# Mutational analysis of a nanobody against UPF0235 protein A3F75_12855

The site on UPF0235 protein A3F75_12855, from Betaproteobacteria, posed a mixed chemical problem. Leucine and valine side chains lay among strands, loops and charged groups, so a binder had to cover nonpolar surface while accommodating the polar atoms beside it. All structures and binding outcomes described here were computed, not measured.

Target sequence: MLSWYQTGGDGVTIHVHAQPGARRTEVIGLHGDCVKLRLASPPVDGKANACLIEFLARRLGVKRSQVTITRGTGSRRKTVFVAVARLQPAVLLEQEDEQA

Starting nanobody (VHH) sequence: QVQLVESGGGLVQAGGSLRLSCAASGRTDNIALSGWFRQAPGKEREFVAVVENDGSSTDYAHSVKGRFTISRDNAKNTVYLQMNSLKPEDTAVYYCAVFKDPPTDESGKYWGQGTQVTVSS

Predicted structure:
């Protein structure tokens, strides 16, 4: 288990450092106990959060309704809960396609 | 900048073993996570194994858990993948990758050139 996520019986908590205003959404490294992402969205909370949820849902192979920002909705540092047991968050580190 | 060179790939019979190595050089001081990924023909690159800088925090793809072991030699800036009980479905190009904390403005992730692993039945 890596520092930027914790697994539980009903899902996975992922710590994200999100940087909006990028040309494409991608994982670019780590930031403390967070995985660091650039987001292809304006730096507006609602748009950035929707972009993050969509990216995580697509990359993790889950429904958007299963992805919830539980902390930090107005902050770059966000806590995300994914309501899927047995999820492997390390798949986020795979080489990504152009914005799917 | 970080340069990664993989080695240890080859042809092996099903049930056999291989050990992959990935030597890192250049600016290695802020590498926080190292890993192995693989790409079979016609498929996307997929996660295989990762290890954090402390050498003991690891995770594995479901399909390789119990068969593959990732490890680090900090003195050599080298990451290894011990692959046991190999199956034909493990056939792929294996890529080493590293992830920095913090990333630079340009990039925080670096990839090697890949090494071919072929498992015959």
């Amino acid at each position: 288990m890596l520092s930027w996520y914790q697994t539980g019986g009903d899902g996975v908590t992922i710590h994200v450092h999100a940087q909006p205003g990028a040309r494409r959404t991608e994982v670019i490294g780590l930031h403390g106990d967070c995985v660091k992402l650039r987001l292809a969205s304006p730096p507006v909370d609602g748009k950035a959060n929707a972009c993050l949820i969509e990216f995580l849902a697509r990359r993790l192979g889950v429904k958007r309704s299963q992805v919830t920002i539980t902390r930090g909705t107005g902050s770059r540092r966000k806590t995300v809960f994914v309501a899927v047991a047995r999820l492997q968050p390390a798949v986020l580190l795979e080489q990504e396609d152009e914005q799917a | 900048q970080v340069q990664l060179v993989e080695s240890g790939g080859g042809l092996v019979q099903a049930g056999g073993s291989l050990r992959l190595s990935c030597a890192a050089s250049g600016r290695t001081d802020n590498i926080a996570l190292s890993g192995w990924f693989r790409q079979a023909p016609g498929k996307e690159r997929e996660f295989v194994a990762v290890v954090e800088n402390d050498g003991s925090s690891t995770d594995y793809a479901h399909s390789v858990k119990g068969r593959f072991t990732i490890s680090r030699d900090n003195a050599k800036n080298t990451v290894y993948l011990q692959m046991n009980s190999l199956k034909p479905e493990d056939t792929a190009v294996y890529y080493c990758a590293v992830f920095k904390d913090p990333p630079t403005d340009e990039s925080g992730k670096y990839w090697g050139q890949g090494t071919q692993v072929t498992v015959s039945s």

Residues were numbered sequentially along each chain, without an antibody numbering scheme. In the starting model, the binder's CDR2 met the target's N-terminus, CDR3 ran along target V27 to G32, and the framework covered target Q88 to Q95. This design served as the first lead.

## 1. S57F/F99Y/G108N

Binder S57 grazed target M1 and L2, F99 rested on target L93, and G108 shared a backbone hydrogen bond with target I28. Judged against the current lead, the mutant's predicted hold was far looser. No reliable pose emerged. Crowding by the larger side chains was plausible, but no single mutation could be blamed.

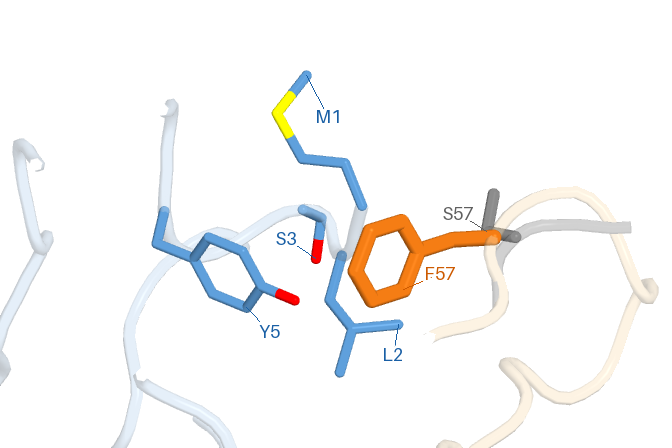
S57F overlaid on the earlier pose near target M1, L2, S3 and Y5, with the old side chain gray, the new one orange and target residues blue. The close-ups each come from a single predicted structure, whose polar contacts are dashed; the text follows the consensus of the predictions, so the two can differ.

## 2. T58I/K100M/G108Y

Binder T58, K100 and G108 formed backbone hydrogen bonds with target M1, L30 and I28, respectively. The mutations left the modelled hold looser than that of the current lead. I58 kept its bond, but M100 only brushed target L30, and Y108 lay against target V27, I28 and G29 without the backbone bond. The added packing apparently did not repay the lost CDR3 backbone pairing.

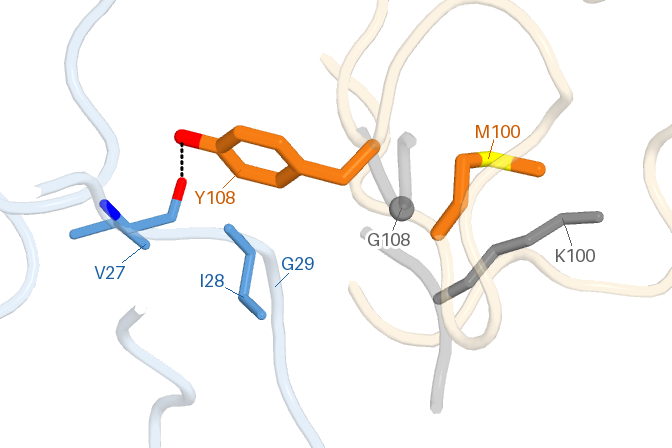
G108Y and K100M with target V27, I28 and G29.

## 3. L33S/F99I

Binder L33, in CDR1, contacted target L2 and L30, while F99, in CDR3, contacted target L93. The mutant was predicted to lose much of its affinity, and it could not be placed with confidence. Both mutations reduced the nonpolar surface facing the target's leucines, which may have left that patch poorly covered.

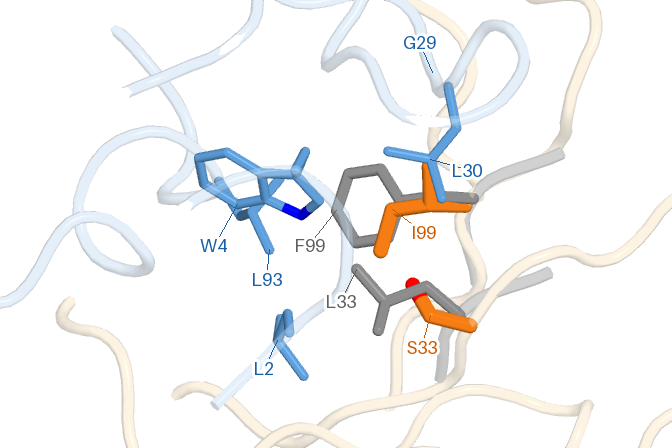
L33S/F99I overlaid on the earlier pose, with target L2, L30 and L93.

## 4. L33K/E52D

Binder L33 lay against target L2 and L30. E52, in CDR2, touched target L2 and hydrogen-bonded to the side chain and backbone of target S3. Carrying these mutations, the binder formed a far weaker computed interaction than the current lead. No dependable pose was found. Lysine may have put charge among the leucines, and the shorter aspartate may have fallen short of target S3.

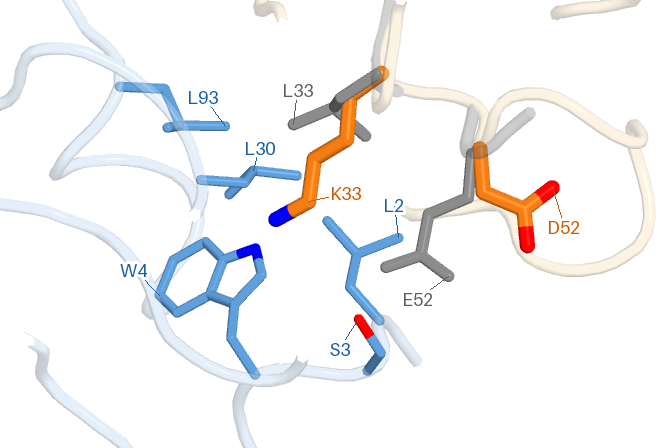
L33K/E52D overlaid on the earlier pose, with target L2, S3 and L30.

## 5. D101W

Binder D101, in CDR3, sat against target L30 and H31 and hydrogen-bonded to the target G32 backbone. Engineered into the current lead, D101W greatly loosened predicted binding. The new contacts could not be assigned. The indole was probably too bulky for this target loop, and it could not accept a hydrogen bond as the carboxylate did.

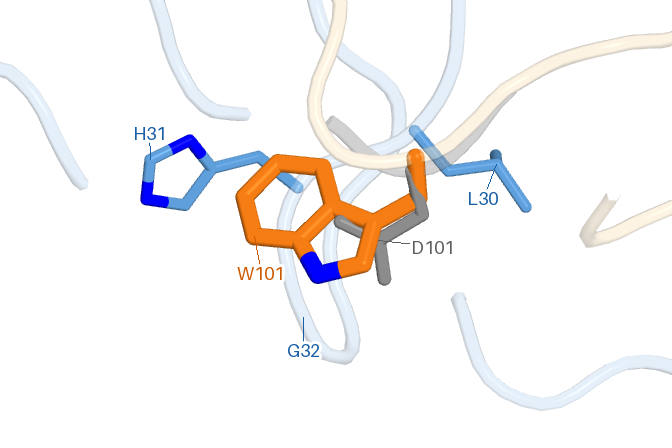
D101W overlaid on the earlier pose, with target L30, H31 and G32.

## 6. P103Y/S107D

In CDR3, binder P103 leaned on target I28 and K36, whereas S107 had no persistent contact. Compared with the current lead, the mutant's predicted hold was firmer, and both mutations were carried forward.

The new side chains did not explain the gain: Y103 found no stable partner, and D107 sat near the like charge of target E26. Elsewhere, binder A32 reached target L30, and binder D101 exchanged its bond to target G32 for bonds to H31 and the L30 backbone. The loop may have settled more favorably as a whole.

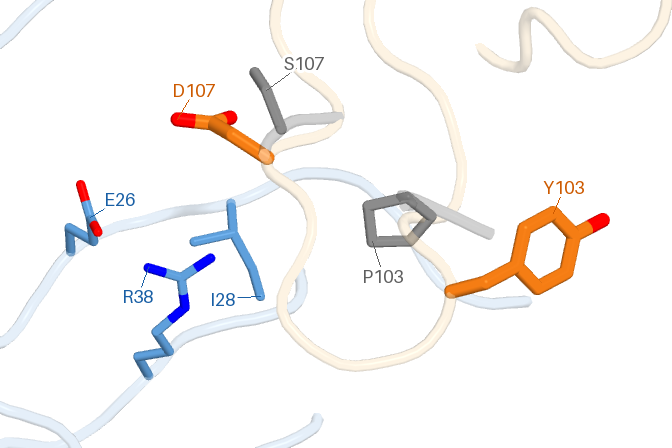
P103Y/S107D with target E26, I28 and R38, the old binder overlaid on the new pose.

## 7. D101Y/K109S

Binder D101 hydrogen-bonded to target L30 and H31, while K109 lay along target V27 and I28 and bonded to the V27 backbone. The mutations left the computed hold far looser than the current lead's. The binder adopted a different pose, with Y101 on target C51 and S109 bonded to the backbone of target A22 and R23. As with D101W, an aromatic ring may not have fitted the original site, although K109S could also have contributed.

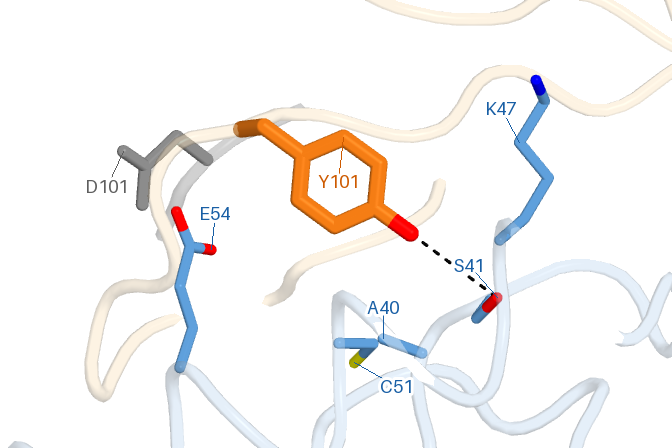
D101Y with target K47, C51 and E54, the old binder overlaid on the new pose.

## 8. V50S/E52L

Binder V50 and E52 both contacted target L2, and E52 also hydrogen-bonded to target S3. The mutant was expected to suffer a large loss of affinity. Its pose was unresolved, but serine offered less nonpolar surface and leucine had no hydrogen-bonding side chain, so CDR2 probably matched the target's N-terminus less well.

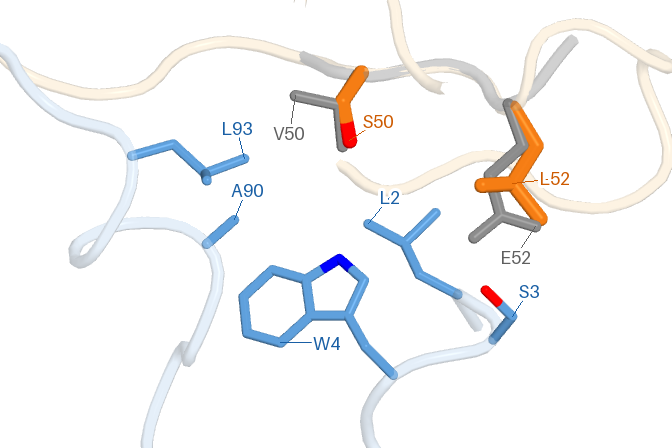
V50S/E52L overlaid on the earlier pose, with target L2, S3 and W4.

## 9. P102V

Binder P102 touched target I28 and K36, and its backbone bonded to K36. Carrying P102V, the binder formed a stronger predicted interaction, and this mutant became the current lead.

V102 kept the bond to target K36 and added backbone hydrogen bonds to target L30 and H31. Binder D101 switched from those residues back to target G32, while binder F99 and Y103 gained contact with target G29 and H31, respectively. Unlike proline, valine has a backbone NH, which likely let this position pair with the target strand.

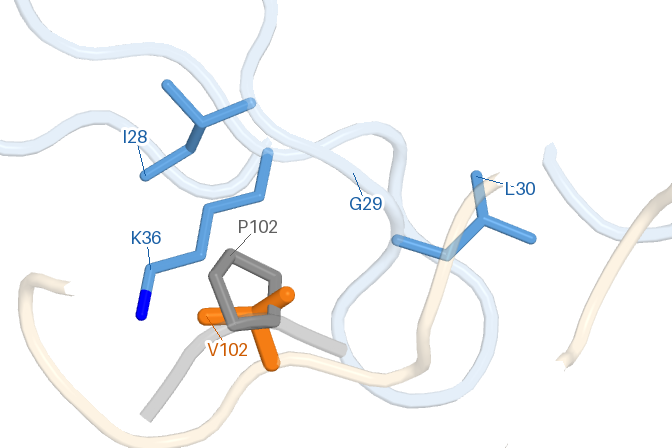
P102V with target I28, G29, L30 and K36.

## 10. D101S/D105W

Binder D101 bonded to the target G32 backbone, and D105 bonded to target Q19 and, through its own backbone, R38. Introduced into the current lead, the mutations roughly preserved modelled binding and were not retained. S101 only skimmed target L30, while W105 kept the backbone bond and spread over target Q19, G21, A22 and R38. New packing may have offset the lost hydrogen bonds, or both changes may have mattered little.

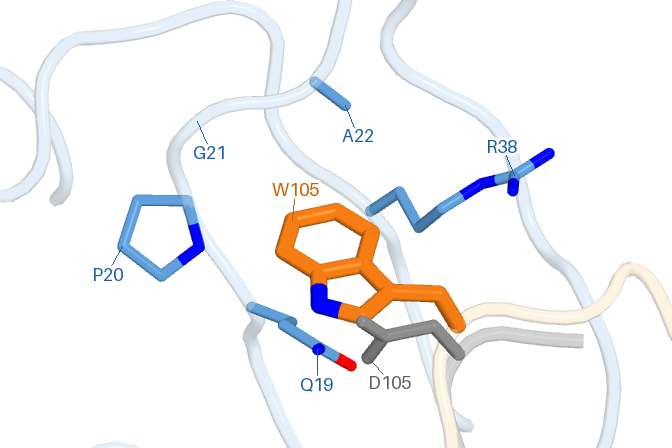
D105W with target Q19, G21, A22 and R38.

## 11. S57W/E106W

Binder S57 made only glancing contact with target M1 and L2, as did E106 with target I28 and R38. Set against the current lead, the mutant's predicted hold was far looser. W57 settled on target S3 and Y5, and W106 hardly engaged the target. Binder E52 lost its bond to the target S3 side chain, and binder V50 and L33 parted from target L2 and L93, respectively. The bulk of W57 may have disturbed these established contacts.

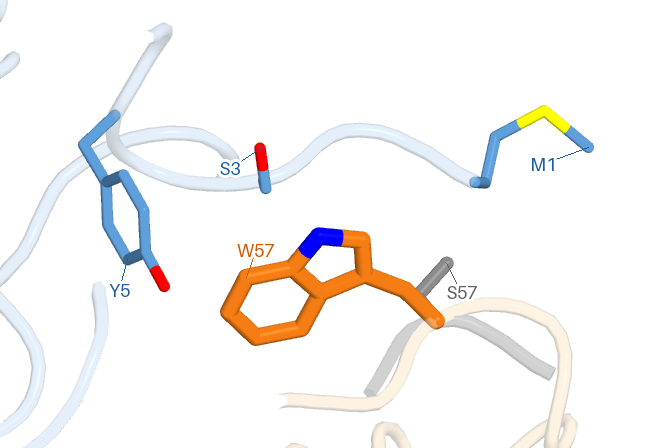
S57W with target M1, S3 and Y5.

## 12. L33E

In the current lead, binder L33 rested against target L30 and L93. L33E left the expected hold far looser, and no credible pose remained. Burying a carboxylate among leucines would strip away its water without supplying a partner, so this single mutation suggested a need for a nonpolar side chain here.

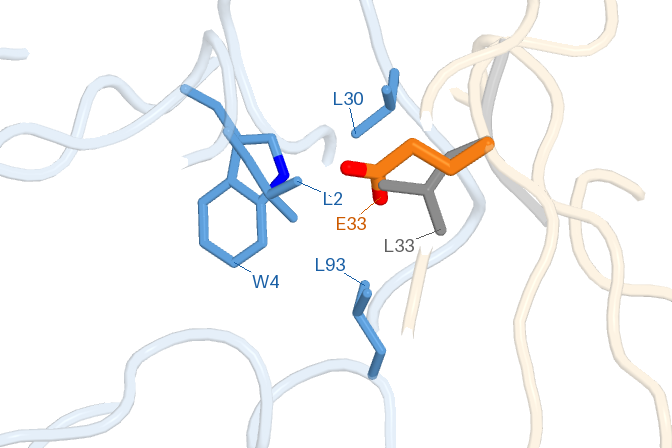
L33E overlaid on the earlier pose, with target L2, W4, L30 and L93.

## 13. A32K/L33V/T104G

Binder A32 touched target L30, L33 touched target L30 and L93, and the T104 backbone bonded to target K36. The mutant was predicted to keep about the affinity of the current lead, which stayed in place. K32 still met target L30, V33 contacted target L2 and L30, and G104 kept the backbone bond. Valine appeared to cover the leucine patch adequately, although opposing effects could have cancelled.

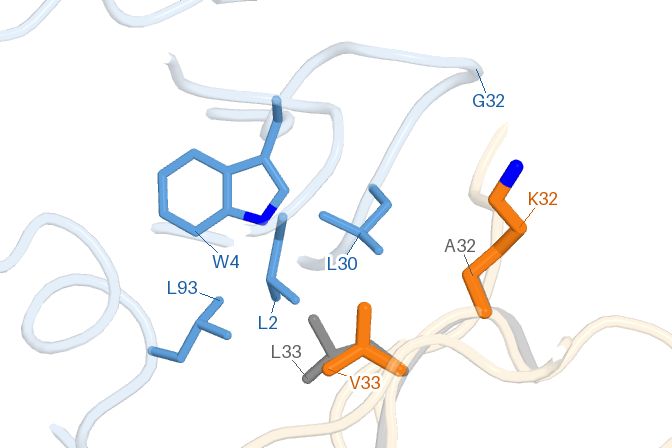
A32K and L33V with target L2, L30, G32 and L93.

## 14. G108S

Binder G108 paired with the backbone of target I28. Built into the current lead, G108S loosened computed binding. That pairing survived, but binder Y103 lost its hydrogen bond to target G32. Even a small side chain may have strained a loop conformation suited to glycine, consistent with the earlier mutants carrying asparagine or tyrosine here.

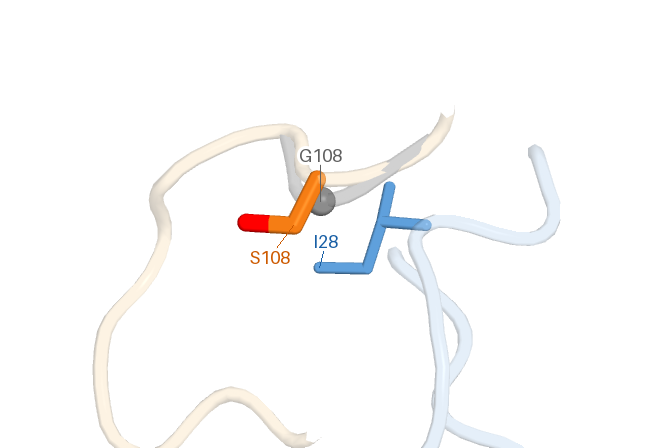
G108S with target I28.

## 15. L33V/D101E/T104G

Binder L33 contacted target L30 and L93, D101 bonded to target G32, and the T104 backbone bonded to target K36. Judged against the current lead, the mutant's predicted hold was firmer, and all three mutations were carried forward.

V33 contacted target L2 and L30, G104 kept its bond, and E101 lay against target H31 while still bonding to G32. Binder F99 also reached target L30, and the Y103 backbone bonded to target K36. Mutant 13 shared L33V/T104G, which pointed to the longer reach of glutamate as a cause, but its A32K mutation confounded the comparison.

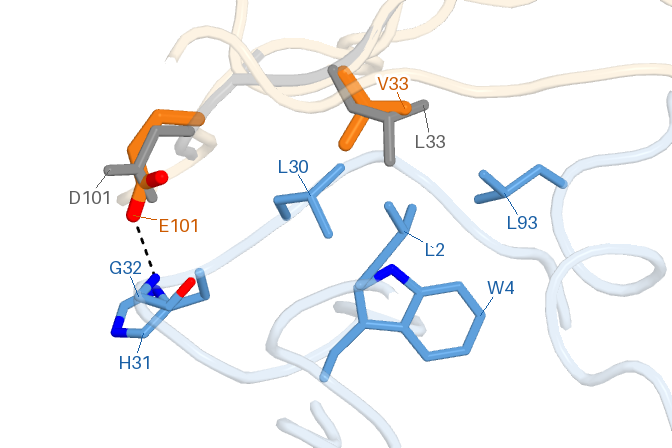
L33V and D101E with target L2, L30, H31 and G32.

## 16. D59P/D105E

Binder D59, in CDR2, hydrogen-bonded to target Y5, and the D105 backbone bonded to target R38. The mutations left the modelled hold far looser than the current lead's. E105 kept its bond and added one to target Q19. P59 touched target M1 and L2 but lost the Y5 bond, and binder T58 no longer paired with target M1. Proline probably distorted the neighboring backbone, though it was not tested alone.

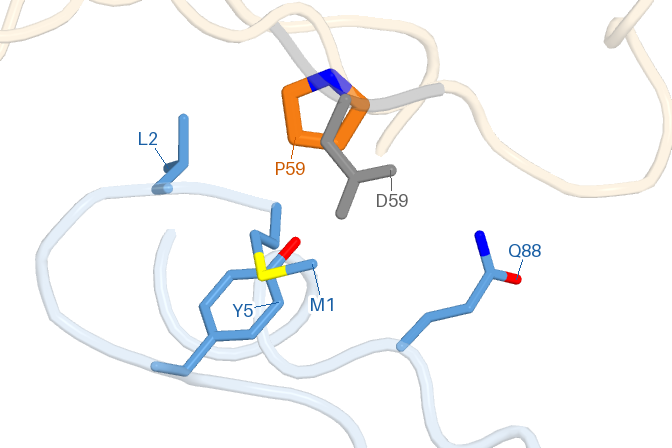
D59P with target M1, L2, Y5 and Q88.

## 17. S57Y/G104Y

Binder S57 lightly touched target M1 and L2, and the G104 backbone bonded to target K36. The mutant was predicted to lose affinity. Y57 made fuller contact with target M1 and L2, but Y104 lost the backbone bond and binder F99 left target L30. Disruption of CDR3 may have outweighed any benefit from the added packing.

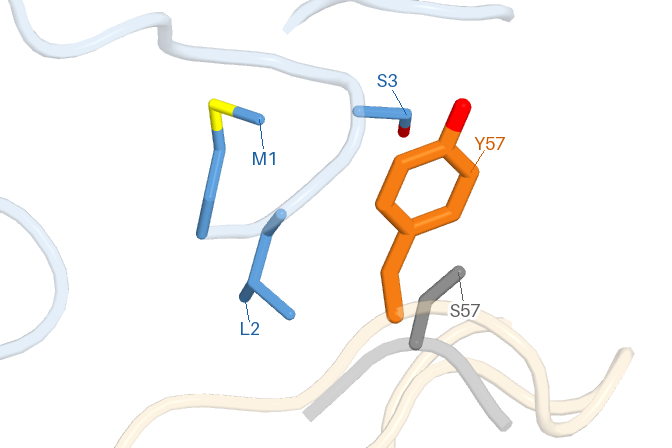
S57Y with target M1, L2 and S3.

## 18. T58E/D59E/D107G

Binder T58 paired with the target M1 backbone, D59 bonded to target Y5, and D107 lay near target E26. Carrying these mutations, the binder formed a weaker predicted interaction than the current lead. E58 and E59 kept their bonds, E59 added one to target Q88, and G107 removed the like-charge pairing. However, binder K109 lost its salt bridge to target E26, and Y103 its bond to target K36, suggesting that CDR3 was less well seated.

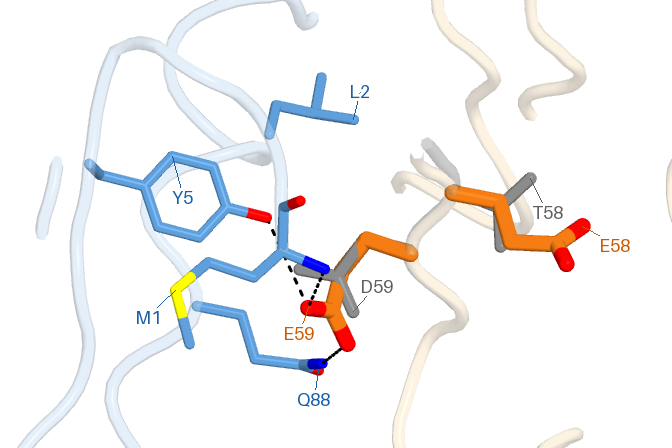
T58E and D59E with target M1, Y5 and Q88.

## The final design and what the target favored

Mutant 15 was the best design overall. It carried L33V/D101E/P102V/P103Y/T104G/S107D and was predicted to bind far better than the starting nanobody, with a confidently modelled interface.

Final sequence: QVQLVESGGGLVQAGGSLRLSCAASGRTDNIAVSGWFRQAPGKEREFVAVVENDGSSTDYAHSVKGRFTISRDNAKNTVYLQMNSLKPEDTAVYYCAVFKEVYGDEDGKYWGQGTQVTVSS

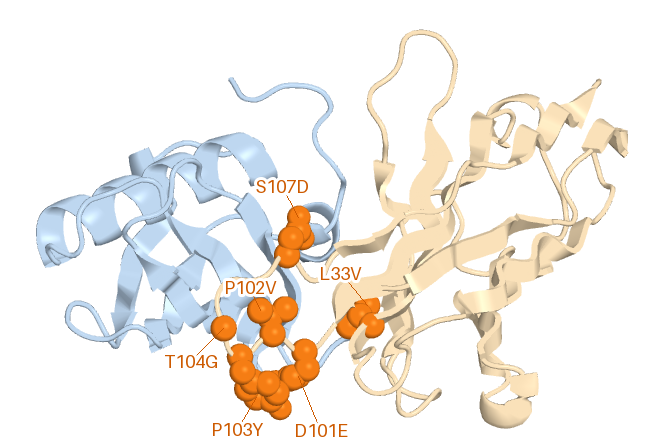
The final complex, with the target pale blue, the binder pale orange and side chains that differ from the start as orange spheres.

The predictions favored a CDR3 that bonded through its backbone: binder K100 and V102 to target L30, G108 to target I28, and positions 102 to 105 to target K36 or R38. Valine outperformed proline at binder position 102, and glycine was preferred at 108. Position 101 suited an acidic side chain reaching target G32, although serine was tolerated alongside D105W.

Target L2, L30 and L93 called for nonpolar cover, supplied by valine or leucine at binder position 33 together with V50 and F99. Binder E52 and D59 provided hydrogen-bond acceptors for target S3 and Y5, and K109 complemented target E26, though these binder residues were only mutated in combinations. Binder framework residues F37, R45, F47, Y60, H62 and W111 covered the target's C-terminal region and were never varied.

The predictions argued most directly against an acid at binder position 33, tryptophan at 101 and a side chain at 108. With less certainty, they also disfavored other polar residues at 33, aromatics at 57 and proline at 59. Overall, they favored modest side chains that preserved backbone pairing and leucine coverage over bulky ones that added contact at their expense.